Tuning a nanobody against a Eubacteriales protein

The target is a large polyvalent protein associated domain-containing protein from Eubacteriales, or possibly one domain of it. The binding site spans helices, loops and strands toward its N-terminal end.

The target sequence: MSDIEEILAALTPKWFDRATVYTGSEGEFRYRFRREKETVSAAVYTRLCYEKAEDVEEREFPRDEQGVESLRQWVAERYQSFLSSNKG

The starting binder, a nanobody: QVQLQESGGGLVQAGSSLRLACAATGSSISTMFMGWYRQAPGKQRGMVAIIYDDGDTDYADSVKGRFTISRDNAKNTVYLQMNSLKPEDTATYYCHALDPIRRGDEATIKGYWGQGTQVTVSS

Here is the predicted structure of the unmutated complex.
């Protein structure tokens, strides 16, 4: 039961109205959410800040209930993939 | 940096009400997103209710109209009023604080959890 799983569970469309960019981490796994006009861009990466990381994966999701659910699932899948990779 | 202590759980019959409290120490919760989550045996922990720093709220569909989250910043405490309880509401209830540490229009997320309080609803 990682902090990221619990943070993901807390996300709602209204949650993203509170700042333009959110960042967080779980160990070396890092994530960043950027509010766009109609969407949220979610990025995952490791070790370095978003601007310097070479392994950034990004995806856009609608800012509605279904989009936020897809975002939760995608980030959770990426975190599990990170855990299995042993890259630190 | 913040410690959370839940109270108010117990064993009640279906249809009853309970009020949970989450007392925070160490830091003010006035700027945090506060929430209640629950976990039944064999299930993942799930969101029940969130109250944001501006007082807006979110609820899980299964509790809408029955549960009300509130905060008292002067007492540094968050509450969950649970009405019309059902056996399906049986779970350990956890208080969660999410501190959106801000720099300009960016926030760094930091989360804190309480130890949990048991709510058991018998039929």
């Amino acid at each position: 039961m990682s902090d990221i799983e619990e943070i993901l569970a807390a996300l709602t469309p209204k949650w993203f109205d509170r700042a333009t960019v959110y960042t967080g981490s779980e160990g070396e796994f890092r994530y960043r959410f950027r509010r766009e006009k109609e969407t949220v861009s979610a990025a995952v990466y490791t070790r370095l800040c978003y601007e310097k990381a070479e392994d950034v994966e990004e995806r856009e999701f609608p800012r509605d209930e279904q989009g936020v659910e897809s975002l939760r699932q995608w980030v959770a899948e990426r975190y599990q993939s990170f855990l299995s990779s042993n890259k630190g | 940096q913040v410690q959370l202590q839940e109270s108010g759980g117990g064993l009640v019959q279906a249809g009853s009400s309970l009020r949970l409290a989450c007392a925070a120490t160490g830091s003010s919760i006035s700027t945090m997103f506060m929430g209640w989550y629950r976990q039944a045996p064999g299930k993942q922990r799930g969101m029940v209710a969130i109250i944001y720093d501006d007082g807006d709220t979110d609820y899980a569909d299964s509790v809408k109209g029955r549960f009300t989250i509130s905060r008292d910043n002067a007492k540094n405490t968050v509450y969950l009023q649970m009405n019309s309880l059902k056996p399906e509401d049986t779970a350990t209830y956890y208080c969660h604080a999410l501190d959106p540490i801000r720099r300009g229009d960016e926030a760094t997320i930091k989360g804190y959890w309480g130890q949990g309080t048991q709510v058991t609803v018998s039929s």

Structures and binding effects alike are computed with a model, not measured. Residues are numbered sequentially along each chain, not by an antibody scheme.

At the start, the binder's CDR3 loop pairs backbone to backbone with the target at Thr20, Val21 and Thr23. Aspartates in its CDR2 loop form salt bridges with target Lys14 and Arg18, while binder Phe33, Tyr52, Leu98 and Ile109 gather around target Trp15. Each mutant is built from, and compared with, the incumbent, meaning the best design so far.

Up, down, or flat: predicted binding after Glu106Val/Ala107Gln? Down. In the incumbent, binder Glu106 rests against target Val21, and binder Ala107 sits against target Tyr22 while pairing its backbone with the strand. Glutamine may be too bulky there, but the mutant cannot be placed reliably, so its contacts are unknown.

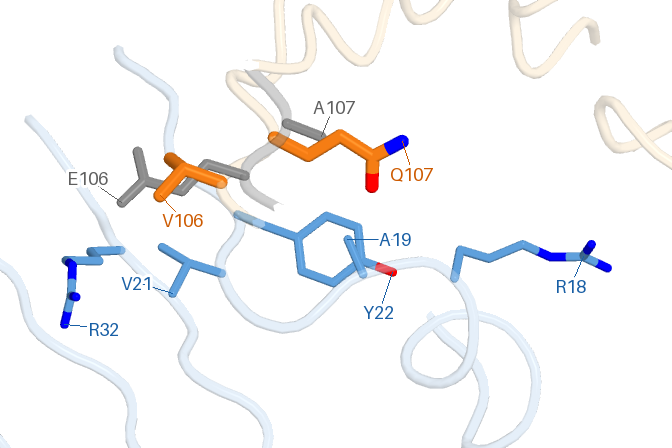
Glu106Val/Ala107Gln near target Val21 and Tyr22, with old side chains gray, new ones orange and target residues blue. Dashes in these pictures mark polar contacts in a single prediction; the text follows the consensus of the predictions, so the two can differ.

Is predicted binding gained or reduced with Asp105Arg/Ile109Asn? Greatly reduced. Binder Asp105 normally hydrogen-bonds to target Thr20, and binder Ile109 nestles among target Ile7, Trp15 and Tyr22. No trustworthy complex emerges, though a polar asparagine plausibly suits that oily patch poorly.

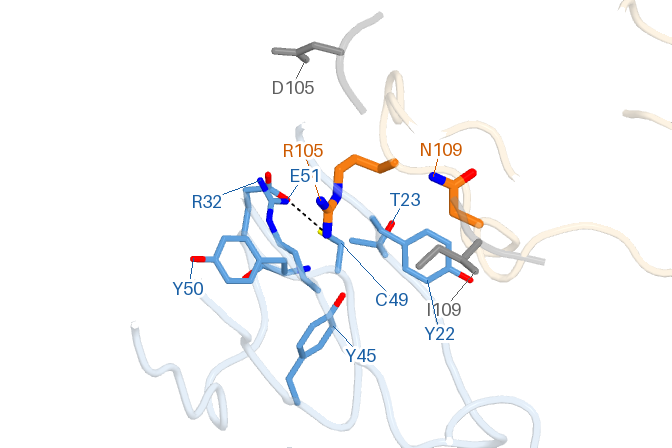
Asp105Arg/Ile109Asn, shown with target Tyr22, Thr23 and Arg32.

Does Asp58Phe/Glu106Asp/Ala107Thr make the modelled binder stickier to the target? No, far less sticky. Binder Asp58 starts out against target Thr12 and Lys14, and the other two positions lie along the target strand. With the mutant's position uncertain, no single mutation can be blamed.

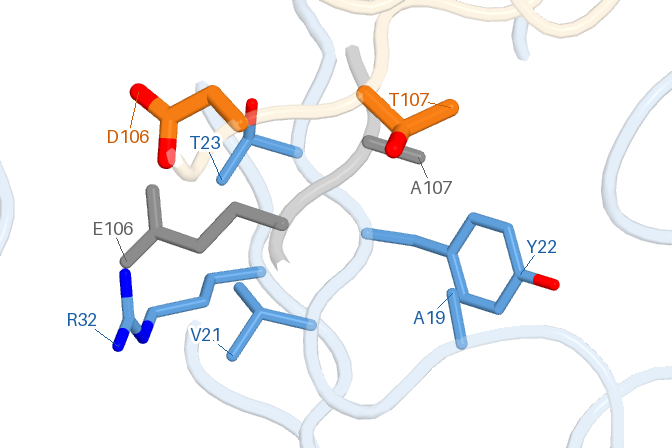
Glu106Asp/Ala107Thr beside target Val21, Tyr22 and Thr23.

Is computed binding up, down, or flat after Ser28Ile/Asp58Thr/Ala107Gly? Far down. Binder Ser28 has no lasting contact to lose, unlike its Asp58 and Ala107. A flexible glycine might loosen the pairing with target Val21 and Thr23, but there is no dependable structure to check.

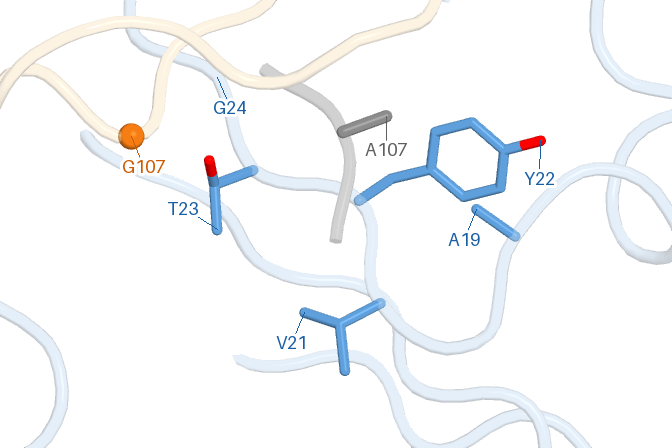
Ala107Gly overlaid on the earlier design's pose, near target Val21, Tyr22 and Thr23.

Is modelled binding gained or reduced with Asp54Gln/Glu106Tyr? Reduced. The binder gives up two negative charges, one of which pairs with target Arg18. Neutral glutamine cannot make that salt bridge, a possible cost, although how this mutant docks is unresolved.

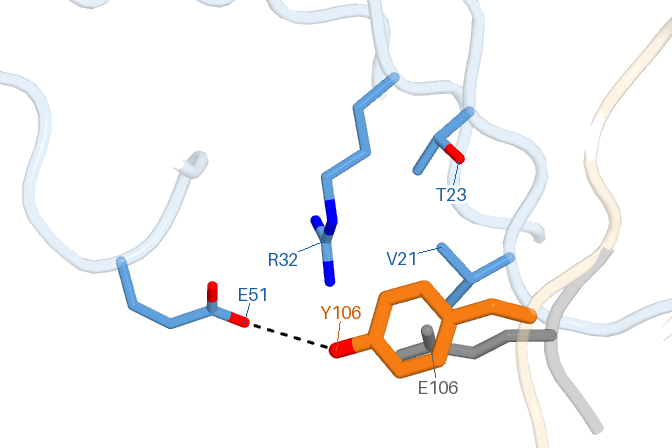
Glu106Tyr with target Val21, Thr23, Arg32 and Glu51.

Is Ile50Met/Asp56Pro/Thr57Tyr predicted to make the binder stickier? No, much less sticky. Binder Ile50 only grazes the target, but binder Asp56 bridges target Lys14 and Arg18, and binder Thr57 has a backbone hydrogen bond to that lysine. Proline removes a charge and constrains the backbone, which could disturb both interactions. The new contacts cannot be read.

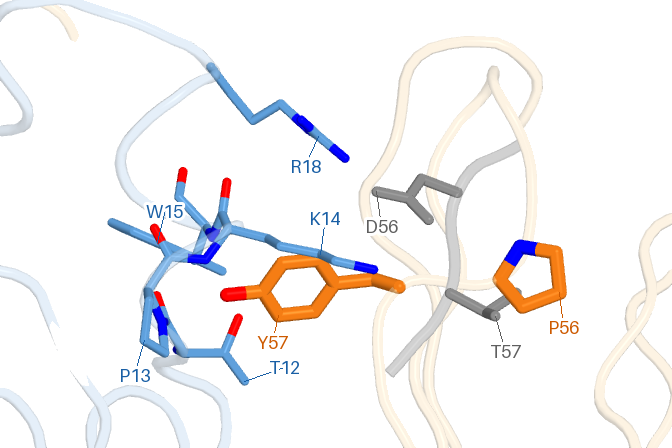
Asp56Pro/Thr57Tyr overlaid on the earlier design's pose, near target Lys14 and Arg18.

Up, down, or flat: expected binding after Tyr52Arg/Asp54Glu? Sharply down. Binder Tyr52 hydrogen-bonds to target Thr12 and lies against target Trp15 and Arg18. Glutamate keeps the charge at binder position 54, but arginine trades a ring for a positive charge beside an already positive patch. Repulsion is only a guess, since no convincing complex results.

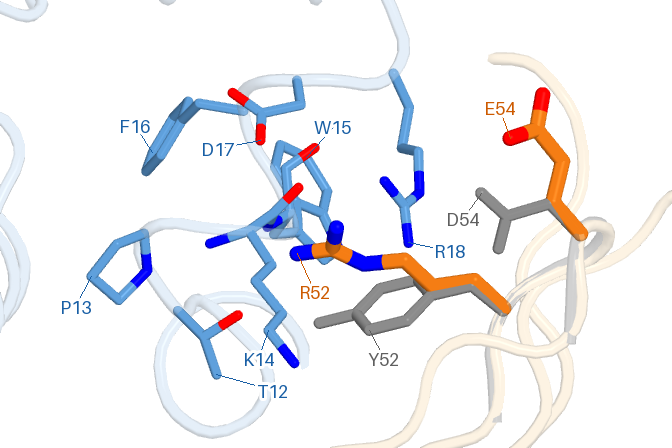
Tyr52Arg/Asp54Glu overlaid on the earlier design's pose, near target Thr12, Trp15 and Arg18.

Is predicted binding gained or reduced with Thr31Ile/Leu98Phe/Pro100Leu? Gained, by a wide margin. Where binder Leu98 meets only target Trp15, phenylalanine also reaches target Ile7 and Ala10. Binder Leu100 brushes target Tyr22, while binder position 31 still makes no steady contact. The larger ring probably fills the hydrophobic space between the helices better, though its share of the gain is not isolated. All three mutations enter the new incumbent.

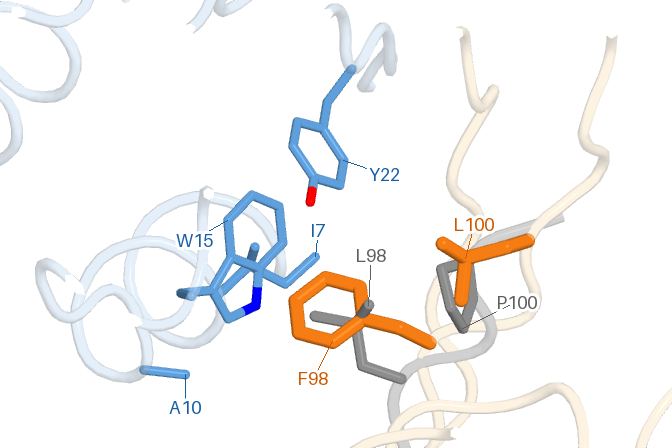
Leu98Phe/Pro100Leu with target Ile7, Ala10, Trp15 and Tyr22.

Does Asp54Thr/Thr108Ile make the modelled binder stickier? No, less sticky. Binder position 54 loses its salt bridge to target Arg18, and position 108 its hydrogen bond to target Thr23. Binder Asp53 takes up Arg18 as binder Asp56 lets go, and the binder's Arg102 now lies close to that like charge. The polar network seems poorer overall.

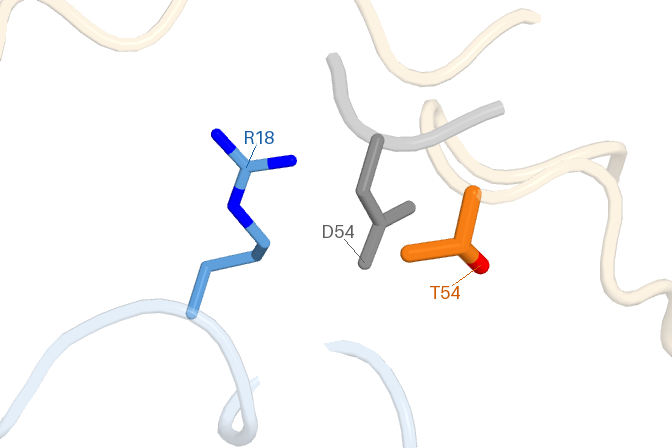
Asp54Thr shown with target Arg18.

Up, down, or flat: computed binding after Asp53Asn/Asp56Gln/Asp105His? Far down. Binder Gln56 offers a hydrogen bond to target Arg18 in place of salt bridges to it and Lys14. Binder Asn53 loses a faint contact, and His105 releases target Thr20 and Val21. Weaker charge attraction and a frayed backbone pairing may both contribute.

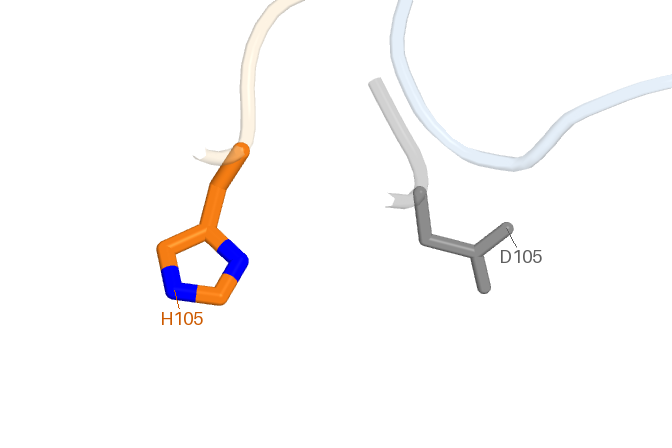
Asp105His, with the old binder overlaid on the new pose and no target residue close enough to draw.

Is expected binding gained or reduced with Phe33Tyr/Asp105Leu? Heavily reduced. Binder Tyr33 still meets target Trp15 and Arg18. Binder Leu105 keeps a backbone bond to target Val21 but loses hold of Thr20, and the salt bridge from binder Arg45 to target Glu6 disappears. Those losses may explain the drop, though the added hydroxyl could also matter.

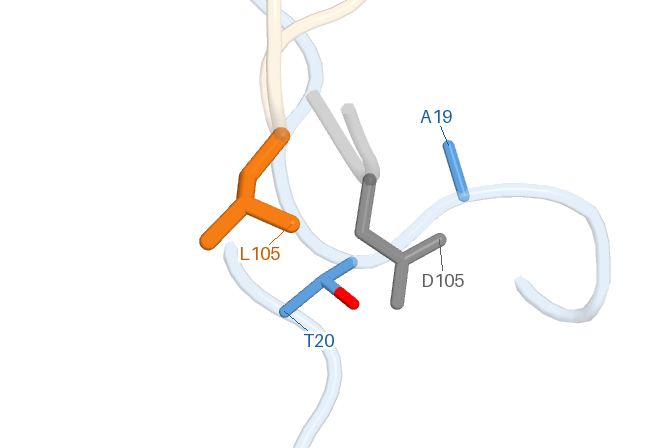
Asp105Leu near target Ala19 and Thr20.

Is Phe33Ala/Asp54Lys/Asp56Gly expected to make the binder stickier? No, far less sticky. Binder Ala33 no longer reaches target Trp15, and neither Lys54 nor Gly56 of the binder keeps its predecessor's salt bridging. Binder Asp53 picks up target Arg18 and binder Leu100 meets Trp15, apparently too little to replace the ring and the acids.

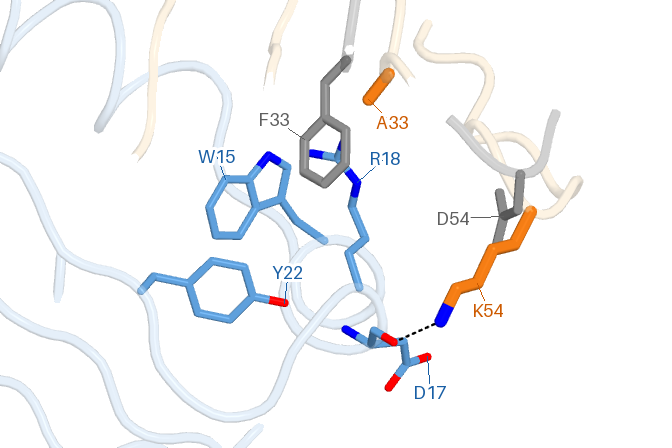
Phe33Ala/Asp54Lys with target Trp15, Asp17 and Arg18.

Is predicted binding up, down, or flat after Phe98Leu/Arg102Thr/Ala107Ser? Steeply down. Binder Leu98 falls short of target Ala10, and binder Thr102 lacks the arginine's hydrogen bond to the backbone of target Arg18. Binder Ser107 preserves the strand pairing, but CDR2 loses hydrogen bonds to target Thr12 and Lys14. The damage looks spread across the interface.

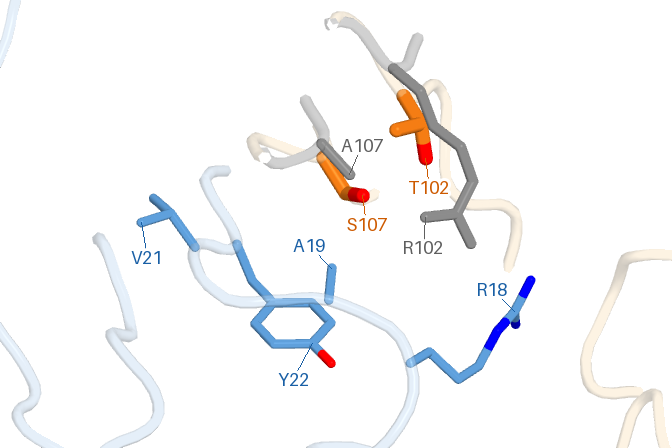
Arg102Thr/Ala107Ser near target Arg18, Val21 and Tyr22.

Is computed binding gained or reduced with Phe98Leu/Ile109Leu/Gly111Asn? Neither; it's about unchanged. Binder Leu98 retreats to target Trp15 alone, but binder Leu109 keeps its backbone bond while adding contact with target Ile7, Tyr22 and Thr23. Binder Asn111 also meets that isoleucine. Neighboring side chains may therefore make up for the missing ring. The incumbent stays.

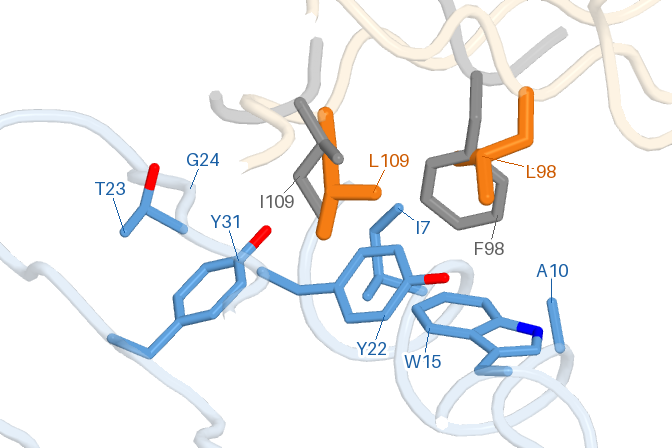
Phe98Leu/Ile109Leu among target Ile7, Ala10, Trp15 and Tyr22.

Does Asp54Leu/Phe98Trp/Asp105Ser make the modelled binder stickier? No, much less sticky. Binder Trp98 keeps the phenylalanine's partners and adds target Leu11. However, binder Leu54 merely leans on target Arg18, binder Ser105 holds target Thr20 only by the backbone, and binder Asp56 loses its bridge to target Lys14. Lost polar contacts may outweigh the extra packing.

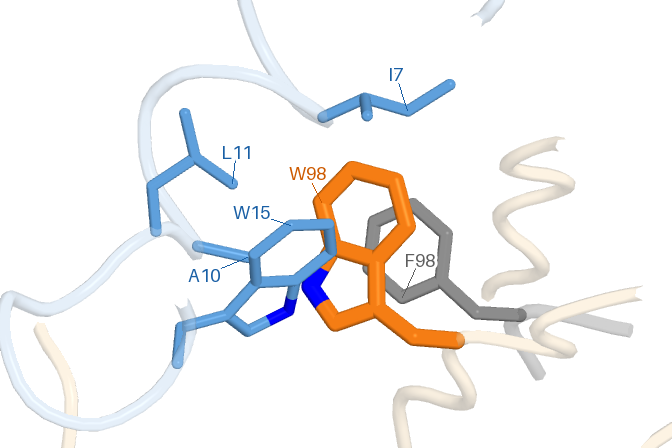
Phe98Trp with target Ile7, Ala10, Leu11 and Trp15.

Up, down, or flat: predicted binding after Thr57Val/Ile109Met? Far down. Binder Val57 loses the backbone hydrogen bond to target Lys14, while binder Met109 spreads beyond target Trp15 to Ile7, Tyr22, Thr23 and Tyr31. The contacts do not readily explain so large a fall, a reminder that touching more need not mean fitting better.

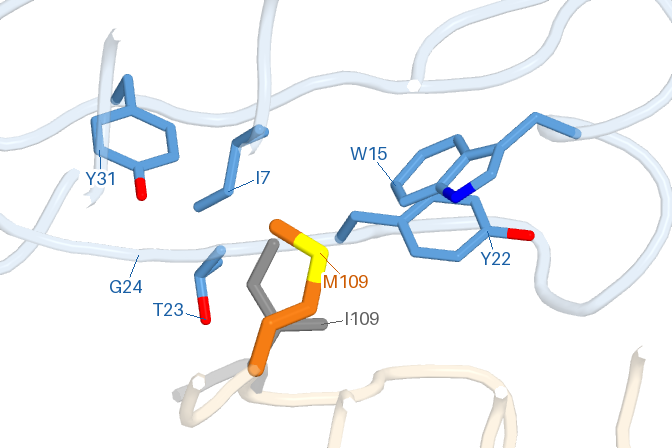
Ile109Met among target Ile7, Trp15, Tyr22 and Tyr31.

Is modelled binding gained or reduced with Asp58Tyr/Asp99Asn? Gained, and greatly. Neither new side chain steadily touches the target, and binder position 58 actually gives up its bonds to target Thr12 and Lys14. Elsewhere, binder Tyr52 switches its hydrogen bond from target Thr12 to the backbone of Ala10, binder Tyr37 shifts to target Glu6, and binder Arg45 bonds to the backbone of target Ser2. This suggests an indirect benefit from a resettled interface. Both mutations carry forward into the new incumbent.

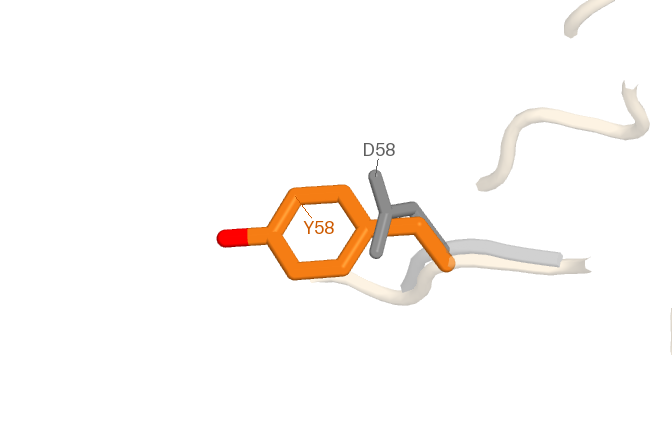
Asp58Tyr, with the old binder overlaid on the new pose and no target residue within drawing range.

Is His96Tyr/Arg102Gln/Asp105Arg predicted to make the binder stickier? No, far less sticky. Binder Tyr96 reproduces the histidine's contacts with target Asp3 and Glu6, and binder Arg105 makes a backbone bond to target Val21, which the aspartate now only skims. But binder Gln102 and Asp54 both lose their bonds to target Arg18, a plausible source of the decline.

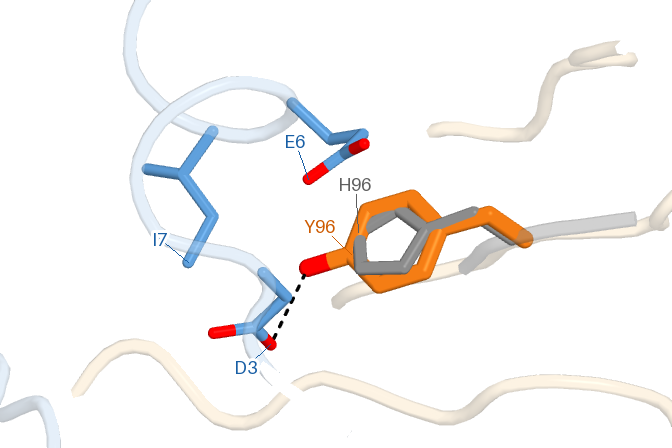
His96Tyr beside target Asp3, Glu6 and Ile7.

Up, down, or flat: expected binding after Asp53Asn/Leu100Ile/Glu106Thr? Sharply down. In the incumbent, binder Asp53 forms a salt bridge with target Arg18, binder Leu100 fits against target Trp15, Arg18 and Tyr22, and binder Glu106 rests on target Val21. Removing charges and branching side chains nearer the backbone could upset these fits, but the mutant's placement is too uncertain to tell.

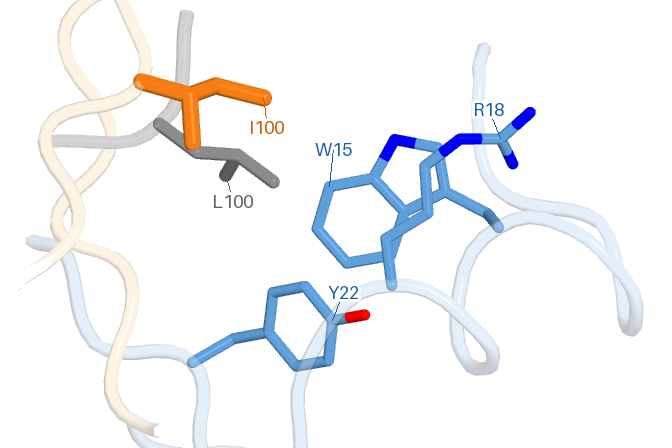
Leu100Ile with target Trp15, Arg18 and Tyr22.

The best design overall carries Thr31Ile/Asp58Tyr/Leu98Phe/Asp99Asn/Pro100Leu. It is predicted to bind far better than the start, with a confidently modelled interface.

Its sequence: QVQLQESGGGLVQAGSSLRLACAATGSSISIMFMGWYRQAPGKQRGMVAIIYDDGDTYYADSVKGRFTISRDNAKNTVYLQMNSLKPEDTATYYCHAFNLIRRGDEATIKGYWGQGTQVTVSS

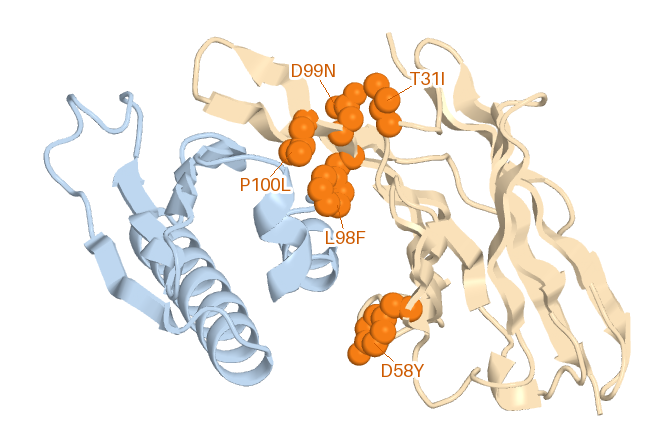
The whole final complex, with the target pale blue, the binder pale orange and side chains that differ from the start as orange spheres.

The predictions favor a hydrophobic cover over target Ile7, Ala10, Trp15 and Tyr22, supplied by aromatic rings at binder positions 33, 52 and 98 and aliphatic side chains at 100 and 109. Leucine at 98 does about as well when accompanied by Leu109 and Asn111. They also favor binder Tyr58 and Asn99 as a pair, despite their lack of steady contacts.

Around that core, target Lys14 and Arg18 call for aspartates at binder positions 53, 54 and 56, with binder Arg102 holding the backbone of target Arg18. Binder Ala107 and Ile109 pair with the target strand, while binder Tyr37, Arg45, Tyr94, His96 and Trp113 hold the target's N-terminal stretch.

Because mutations always come in groups here, the warnings are patterns, not single-residue verdicts. Every mutant that replaces binder Asp54, Asp56, Asp105, Glu106 or Ala107 is predicted to bind worse. The predictions favor leaving those in place, keeping new positive charge away from the target's basic patch, and never trading the polar contacts for extra hydrophobic bulk.